# Substitutions in a minibinder against a Paenibacillus sigma-70 domain

The target is an RNA polymerase sigma-70 region 2 domain-containing protein from Paenibacillus.

Target sequence: MDTDELIELVRLHGKSIYGFCYKLTGNKEDTDDLYQETFLKAVKLRPKMDASRNPKAFLISIAIRLHDRRAFGRSAVSGCV

Starting binder: PLSDREKFRIAKRLFLLLWRLISGPEGPEVPQSTLSSIMSSIIRLVDAIDEDEDDEEIAAAAGGGAAAAYRYYLA

Predicted starting complex, target first:
Amino acid sequence: MDTDELIELVRLHGKSIYGFCYKLTGNKEDTDDLYQETFLKAVKLRPKMDASRNPKAFLISIAIRLHDRRAFGRSAVSGCV
Amino acid sequence: PLSDREKFRIAKRLFLLLWRLISGPEGPEVPQSTLSSIMSSIIRLVDAIDEDEDDEEIAAAAGGGAAAAYRYYLA
Repeated sequence: MDTDELIELVRLHGKSIYGFCYKLTGNKEDTDDLYQETFLKAVKLRPKMDASRNPKAFLISIAIRLHDRRAFGRSAVSGCV
Repeated sequence: PLSDREKFRIAKRLFLLLWRLISGPEGPEVPQSTLSSIMSSIIRLVDAIDEDEDDEEIAAAAGGGAAAAYRYYLA
């Protein structure tokens, strides 16, 4: 998957993924952060996203996982760290 | 040399710029070469960051990602 294909994914799916991130987080600041990290992770893992043949579902899966890591991981006592 | 934290921070800012250009009122007027240059920079940065546990779990779950998406996206 090359740069033009990745740009097209952002054009095609960007707004719907942003809306999905907003449903998960409920506010603009957390949405913007989750949205950026979701797409950056997808870019890093782009060979797997391409192999999946379903980039929208791949993006949604990333958003869910990153969101769950933040909420679920923080529920564990992190202490002073 | 940039740390992985600095690479990630820069990549986030570049993606924000890319998104503003694509989604803004001038989006159709932005040259594709400009967008490609920004995306190439993002790719170089994220490819240079070490893999973490999320990367491995997402890659391994690629075949199962539809079930997770169903739970959140359709519920």

Every structure and binding effect described here is computed, not measured.

## Mutant 1: L16->M, D55->R, G65->H

Binder D55 forms salt bridges with target K41 and K44, while L16 and G65 graze target Q36 and S61, respectively. What would you expect these substitutions to do to binding strength?

Prediction: Probably nothing, so the starting design remains the incumbent, the best so far. M16 packs against target Q36, but R55 and H65 find no steady partner. Binder D54 picks up target K41, perhaps offsetting the lost salt bridges.

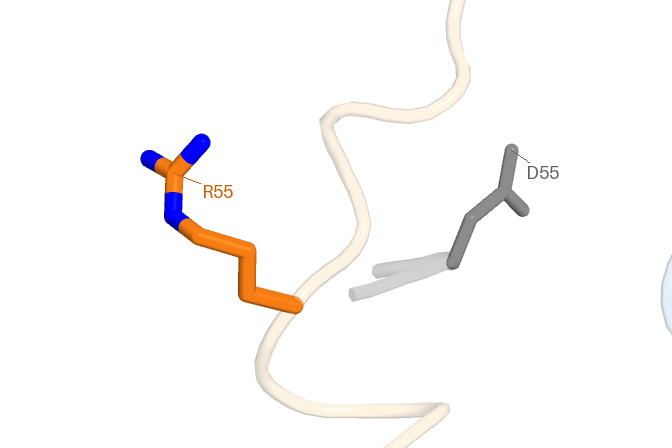
D55->R, with the old binder overlaid on the new pose, the old side chain gray and the new one orange; target residues, blue in these close-ups, are too distant to appear. The close-ups each come from a single predicted structure, whose polar contacts are dashed; the text counts only contacts that most of the models share.

## Mutant 2: W19->D, S36->R

Binder W19 lies against target V10, G14, K15 and Y35, and S36 hydrogen-bonds to target D4. Do these substitutions leave affinity intact?

Prediction: No, affinity actually increases, and this mutant becomes the incumbent. D19 hydrogen-bonds to target Y35, and R36 forms a salt bridge with target D4. These polar pairings may outweigh the lost ring packing, though neither substitution is tested alone.

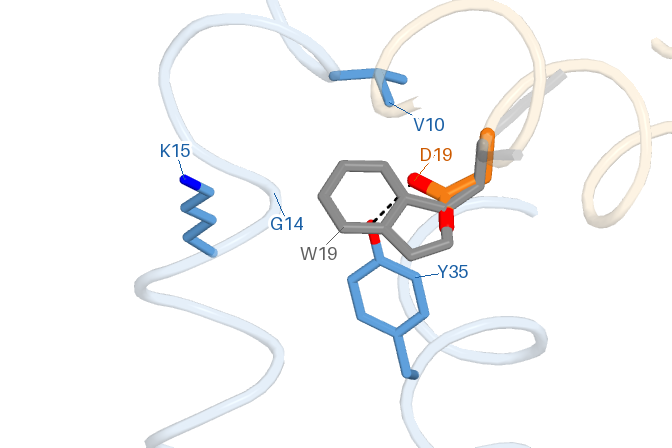
W19->D with target V10, G14, K15 and Y35.

## Mutant 3: D50->P, D54->E

Binder D50 has a backbone hydrogen bond to target K44, and D54 pairs with target R65 and R69. Does this mutant strengthen or weaken the complex?

Prediction: Neither, and the incumbent stays. P50 keeps the backbone bond, and E54 pairs with target K41 and R69. This basic patch seems to accept either acid.

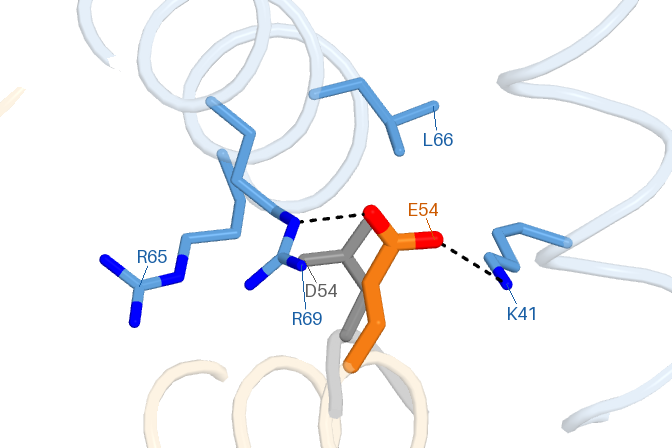
D54->E with target K41, R65, L66 and R69.

## Mutant 4: K7->R, F8->L, D50->E, D54->E

Binder K7 has no steady partner, and F8 rests on target E37 and L40. D50 bonds to target K44, and D54 to target R65 and R69. How does this mutant stack up against the incumbent on binding?

Prediction: Roughly level, so it is not kept. R7 stays free, L8 only brushes target L40, E50 retains the backbone bond, and E54 pairs with target K41 and R69. The ring at position 8 appears dispensable.

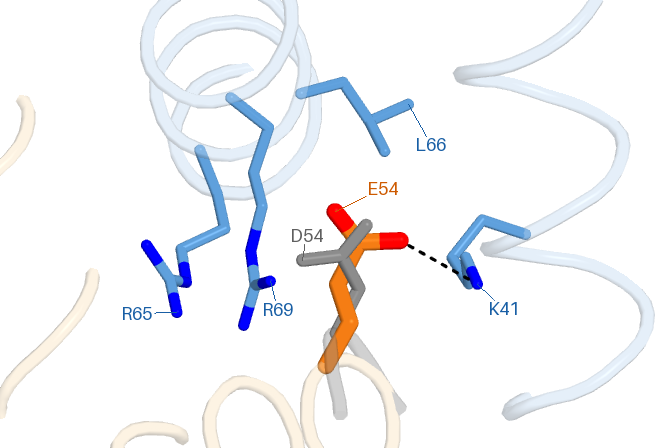
D54->E beside target K41, R65, L66 and R69.

## Mutant 5: L16->G, L35->Y, V46->F

Binder L16 grazes target Q36, L35 packs against target I7, and V46 nestles among target L40, V43 and K44. Claim: this mutant binds better than the incumbent. Agree or disagree?

Prediction: Disagree; it binds far worse and is dropped. Y35 of the binder still meets target I7, but F46 loses target V43, and binder F8 and A11 leave target L40. The bulky ring may crowd this patch, and glycine may loosen the first helix.

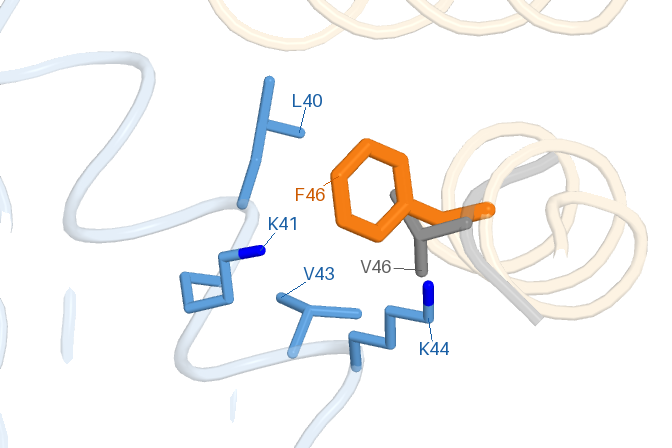
V46->F with target L40, K41, V43 and K44.

## Mutant 6: I49->E, D52->F

In the binder's central loop, I49 bonds through its backbone to target K44, and D52 pairs with target K41. Does this mutant bind more or less avidly than the incumbent?

Prediction: Less avidly, so the incumbent stays. E49 hardly reaches target K44, F52 has no partner, and binder D50 loses its backbone bond. The loop probably sits less well against the lysines.

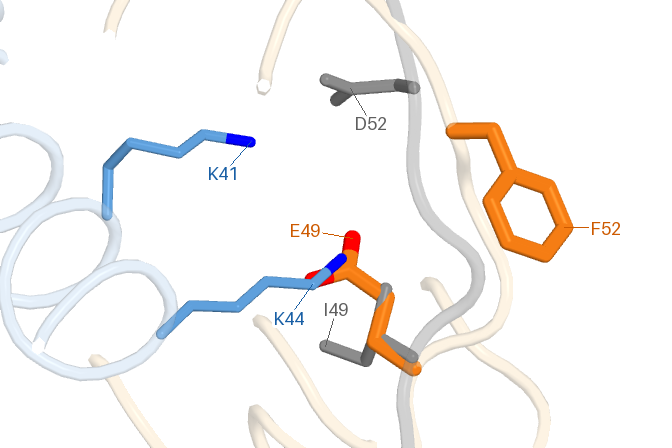
I49->E and D52->F with target K41 and K44.

## Mutant 7: E29->L, D50->P

Binder E29 makes no steady target contact, and D50 has its backbone bond to target K44. What effect on binding would you expect?

Prediction: Probably none, and the incumbent stands. L29 remains free and P50 preserves the bond, which suggests that the backbone matters more than the side chain at position 50.

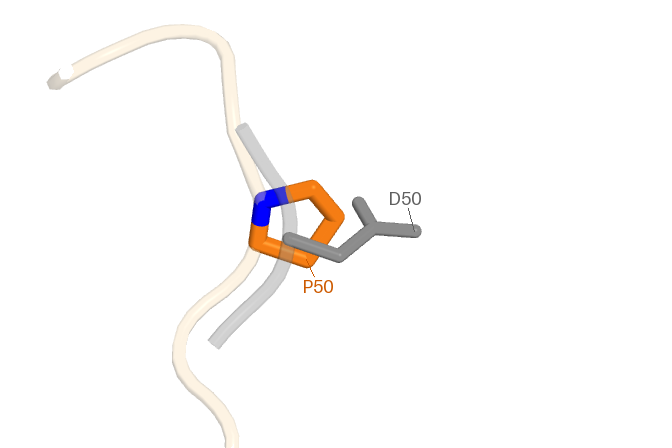
D50->P, with no target residue near enough to draw.

## Mutant 8: I49->W, E51->H, E53->K

Binder I49 bonds to target K44, which E51 just brushes, and E53 pairs with target R69. Does affinity survive these substitutions intact?

Prediction: No, affinity drops, and the mutant is discarded. W49 packs against target K44 without the backbone bond, while H51 and K53 have no partners. Losing that bond, or making the binder more positive beside a basic surface, could be responsible.

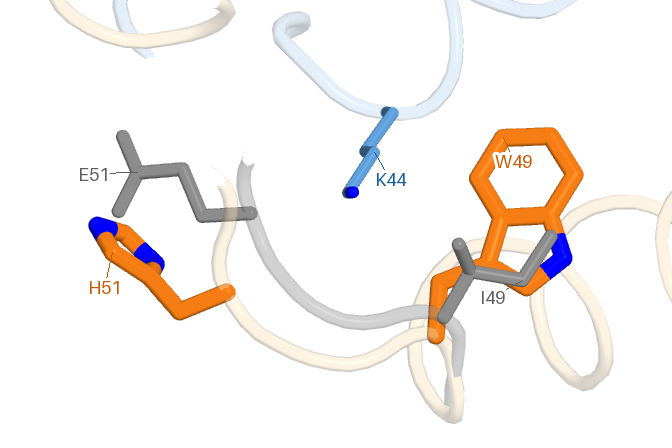
I49->W and E51->H with target K44.

## Mutant 9: L35->M, E51->D

Binder L35 rests on target I7, and E51 grazes target K44. Is the resulting complex stronger or weaker?

Prediction: Neither, so the incumbent continues. M35 still covers target I7. D51 gains salt bridges to target K41 and K44, but binder D50 and D52 lose their bonds to those lysines, apparently an even trade.

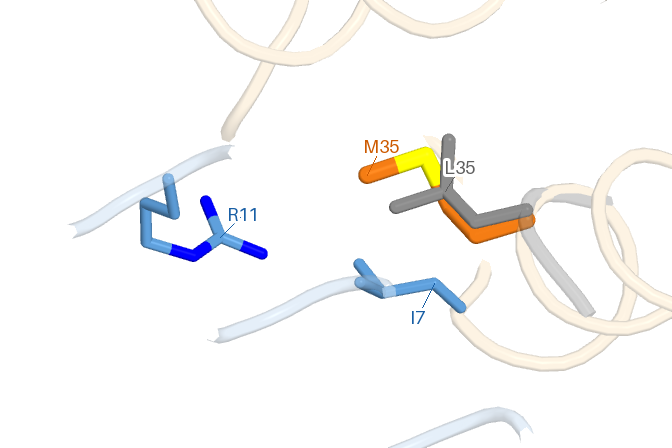
L35->M with target I7 and R11.

## Mutant 10: L16->R, I22->L, I42->L

Binder I22 packs against target V10 and R11. L16 skims target Q36, and I42 skims target L40 and V43. Where does this mutant stand against the incumbent on binding?

Prediction: About level, and it is not adopted. R16 and L42 settle more closely onto the same partners, and L22 also reaches target I7. Extra packing alone seems insufficient here.

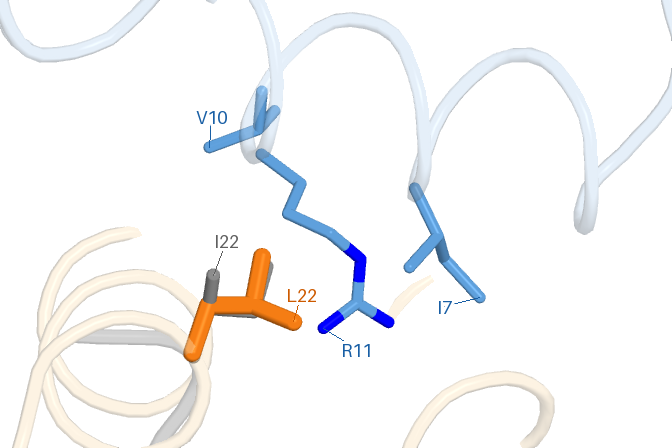
I22->L with target I7, V10 and R11.

## Mutant 11: I43->Q, E51->H

Binder I43 lies against target L6, and E51 brushes target K44. Claim: this mutant outbinds the incumbent. Agree or disagree?

Prediction: Disagree; it is about equal, so the incumbent remains. Q43 keeps target L6 and hydrogen-bonds to target T3 and R46, perhaps repaying the cost of burying an amide. H51 stays peripheral.

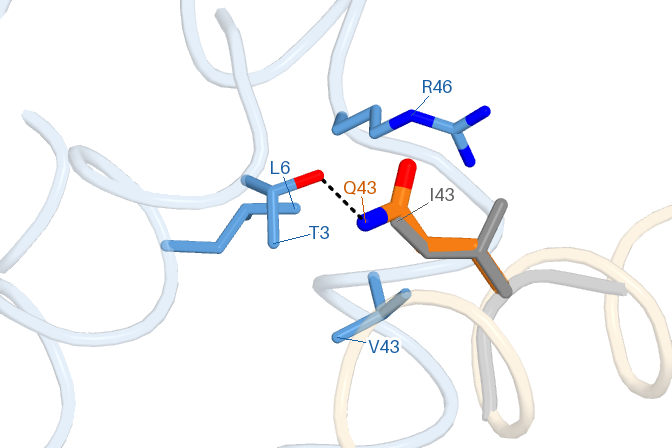
I43->Q with target T3, L6, V43 and R46.

## Mutant 12: A11->D, E53->L, Y72->R

Binder A11 touches target L40, and E53 pairs with target R69. Y72 packs against target L24 and I64 and hydrogen-bonds to target D68. Is binding now more or less avid?

Prediction: Less avid, and the mutant is set aside. L53 and R72 lack steady partners, while D11 puts a charge against target L40. Both hydrophobic sites are plausibly ill suited to charged replacements.

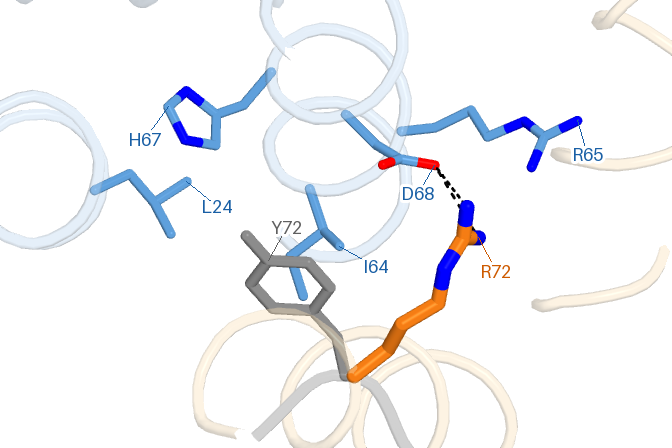
Y72->R with target L24, I64, R65, H67 and D68.

## Mutant 13: L16->R, I22->A, G27->A

Binder L16 grazes target Q36, I22 packs against target V10 and R11, and G27 has no partner. What do you expect this combination to do to binding?

Prediction: Probably strengthen it, making this the incumbent. R16 packs against target Q36, A22 only skims target I7 and R11, and A27 stays free. Binder Q32 gains a hydrogen bond to target R11, possibly given room by the smaller alanine. R16 brings no net gain in mutant 10, so the cause is uncertain.

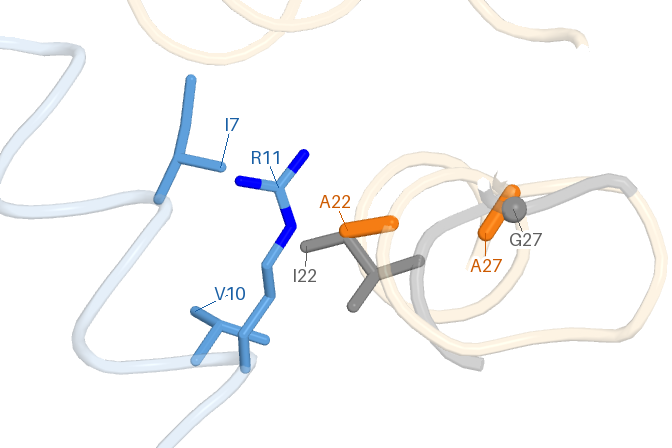
I22->A and G27->A with target I7, V10 and R11.

## Mutant 14: D19->Q, Q32->K, A67->L

Binder D19 hydrogen-bonds to target Y35, Q32 does so to target D4 and R11, and A67 has no steady contact. Is affinity left intact?

Prediction: No, it falls, and the incumbent stays. Q19 touches target Y35 without bonding, while K32 and L67 have no partners. The lost hydrogen bonds are the likely cost; a lysine side chain cannot accept one from arginine.

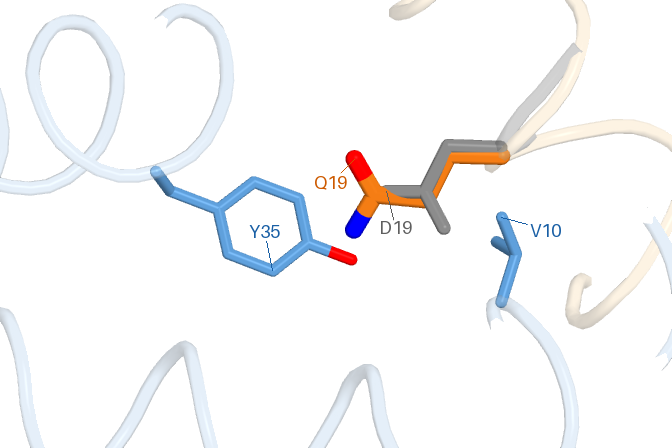
D19->Q with target V10 and Y35.

## Mutant 15: S23->Y, I42->L, D52->M

Binder S23 skims target V10 and R11, I42 skims target L40 and V43, and D52 pairs with target K41. Do these substitutions strengthen or weaken the complex?

Prediction: They weaken it greatly and are not kept. Y23 bonds to the backbone of target V10, G14 and K15, L42 packs against target L40, and M52 covers target L40, K41 and K44. However, the salt bridge at 52 and binder D50's backbone bond vanish. Those losses may contribute, but the contacts do not explain so large a drop.

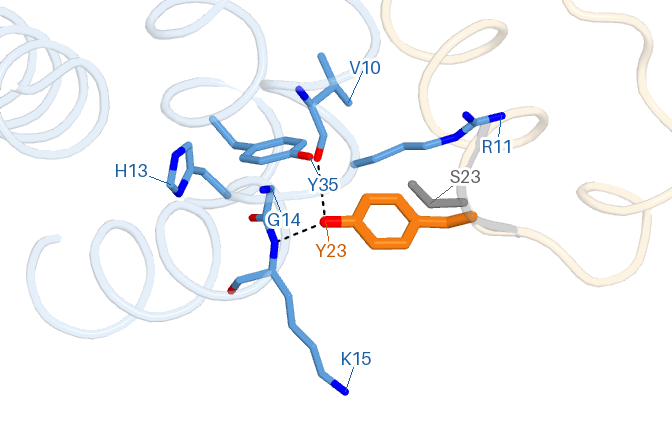
S23->Y with target V10, R11, H13, G14, K15 and Y35.

## Mutant 16: F8->Q, S23->R, S37->R, A66->P

Binder F8 rests on target E37 and L40, and S23 skims target V10 and R11. S37 and A66 lack steady partners. How does this mutant compare with the incumbent on binding?

Prediction: It is ahead and takes over. Q8 hydrogen-bonds to target E37. R23 lies along target V10, R11 and G14 and bonds to target Y35. P66 meets target A57, while R37 stays free. Better polar matching may help, though no substitution is isolated.

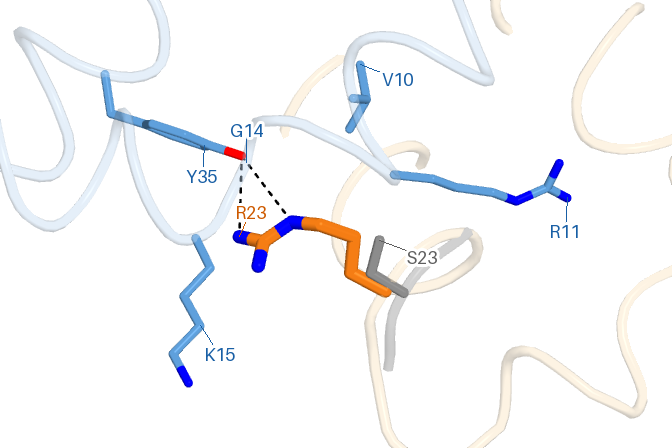
S23->R with target V10, R11, G14, K15 and Y35.

## Mutant 17: Q8->N, R16->E, D19->L

Binder Q8 bonds to target E37, R16 packs against target Q36, and D19 bonds to target Y35. Claim: this mutant is the better binder. Agree or disagree?

Prediction: Disagree; it binds far worse, and the incumbent stays. N8 keeps its bond, but E16 barely reaches target Q36, and L19 packs against target V10 and Y35 without bonding. Binder R23 slips off target V10 and G14, hinting that D19 helps position it.

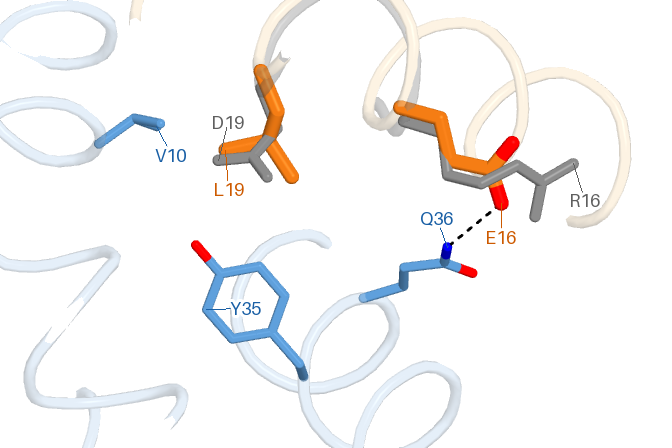
D19->L and R16->E with target V10, Y35 and Q36.

## Mutant 18: L18->I, R23->Y, Y72->L, Y73->M

Binder L18 and R23 both touch target V10, and R23 also bonds to target Y35. Y72 and Y73 rest on target I64 and F20, respectively. Does this mutant bind more or less avidly?

Prediction: Much less avidly, so it is discarded. I18 hardly meets target V10, and L72 and M73 lose contact. Y23 bonds to the target backbone but not to target Y35. The lost aromatic packing may matter, and tyrosine at 23 again accompanies a large drop.

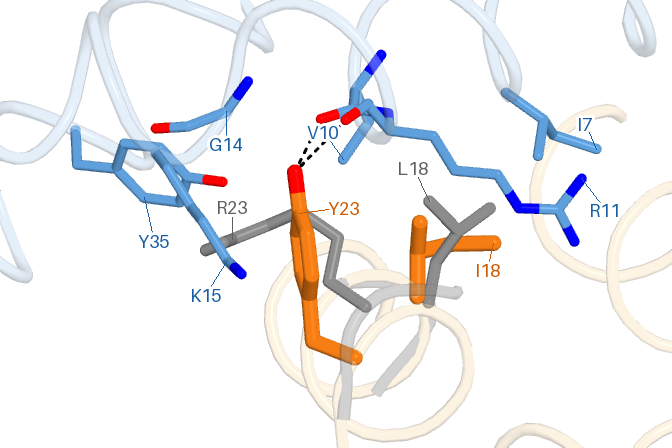
R23->Y and L18->I with target I7, V10, R11, G14, K15 and Y35.

## The best design

Mutant 16, which also carries the substitutions of mutants 2 and 13, is the overall best. It is predicted to bind far better than the start, with a confidently modelled interface.

Final binder: PLSDREKQRIAKRLFRLLDRLARGPEAPEVPQSTLRRIMSSIIRLVDAIDEDEDDEEIAAAAGGGPAAAYRYYLA

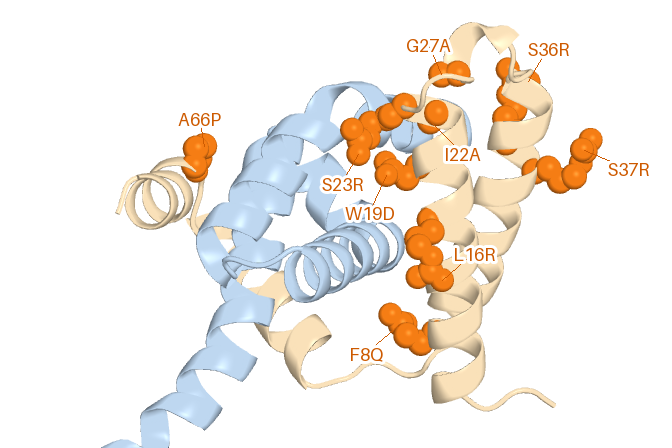
The final complex, with the target pale blue, the binder pale orange and side chains that differ from the start as orange spheres.

## What this target wants

The predictions favor a hydrophobic core: binder A11, F15, L35, M39 and V46 over target L6, I7, V10, F39, L40 and V43. Further along, binder I58 covers target L45, F58 and I62, and tyrosines 72 and 73 cover target I64 and F20.

Around that core, they favor matched polar groups: binder D19 and R23 for target Y35, Q32 and R36 for target D4, and Q8 and K12 for target E37. Acids across binder positions 52 to 55 suit target K41, K44, R65 and R69, with I49 holding a backbone bond to target K44. Positions 43, 50 and 51 tolerate variation.

The predictions disfavor mutants with tyrosine at 23, glycine at 16 alongside rings at 35 and 46, charge at 11 and 72, or replacements for D19, Q32, I49 or D52. Because substitutions always come in groups, these single-position preferences remain inferences.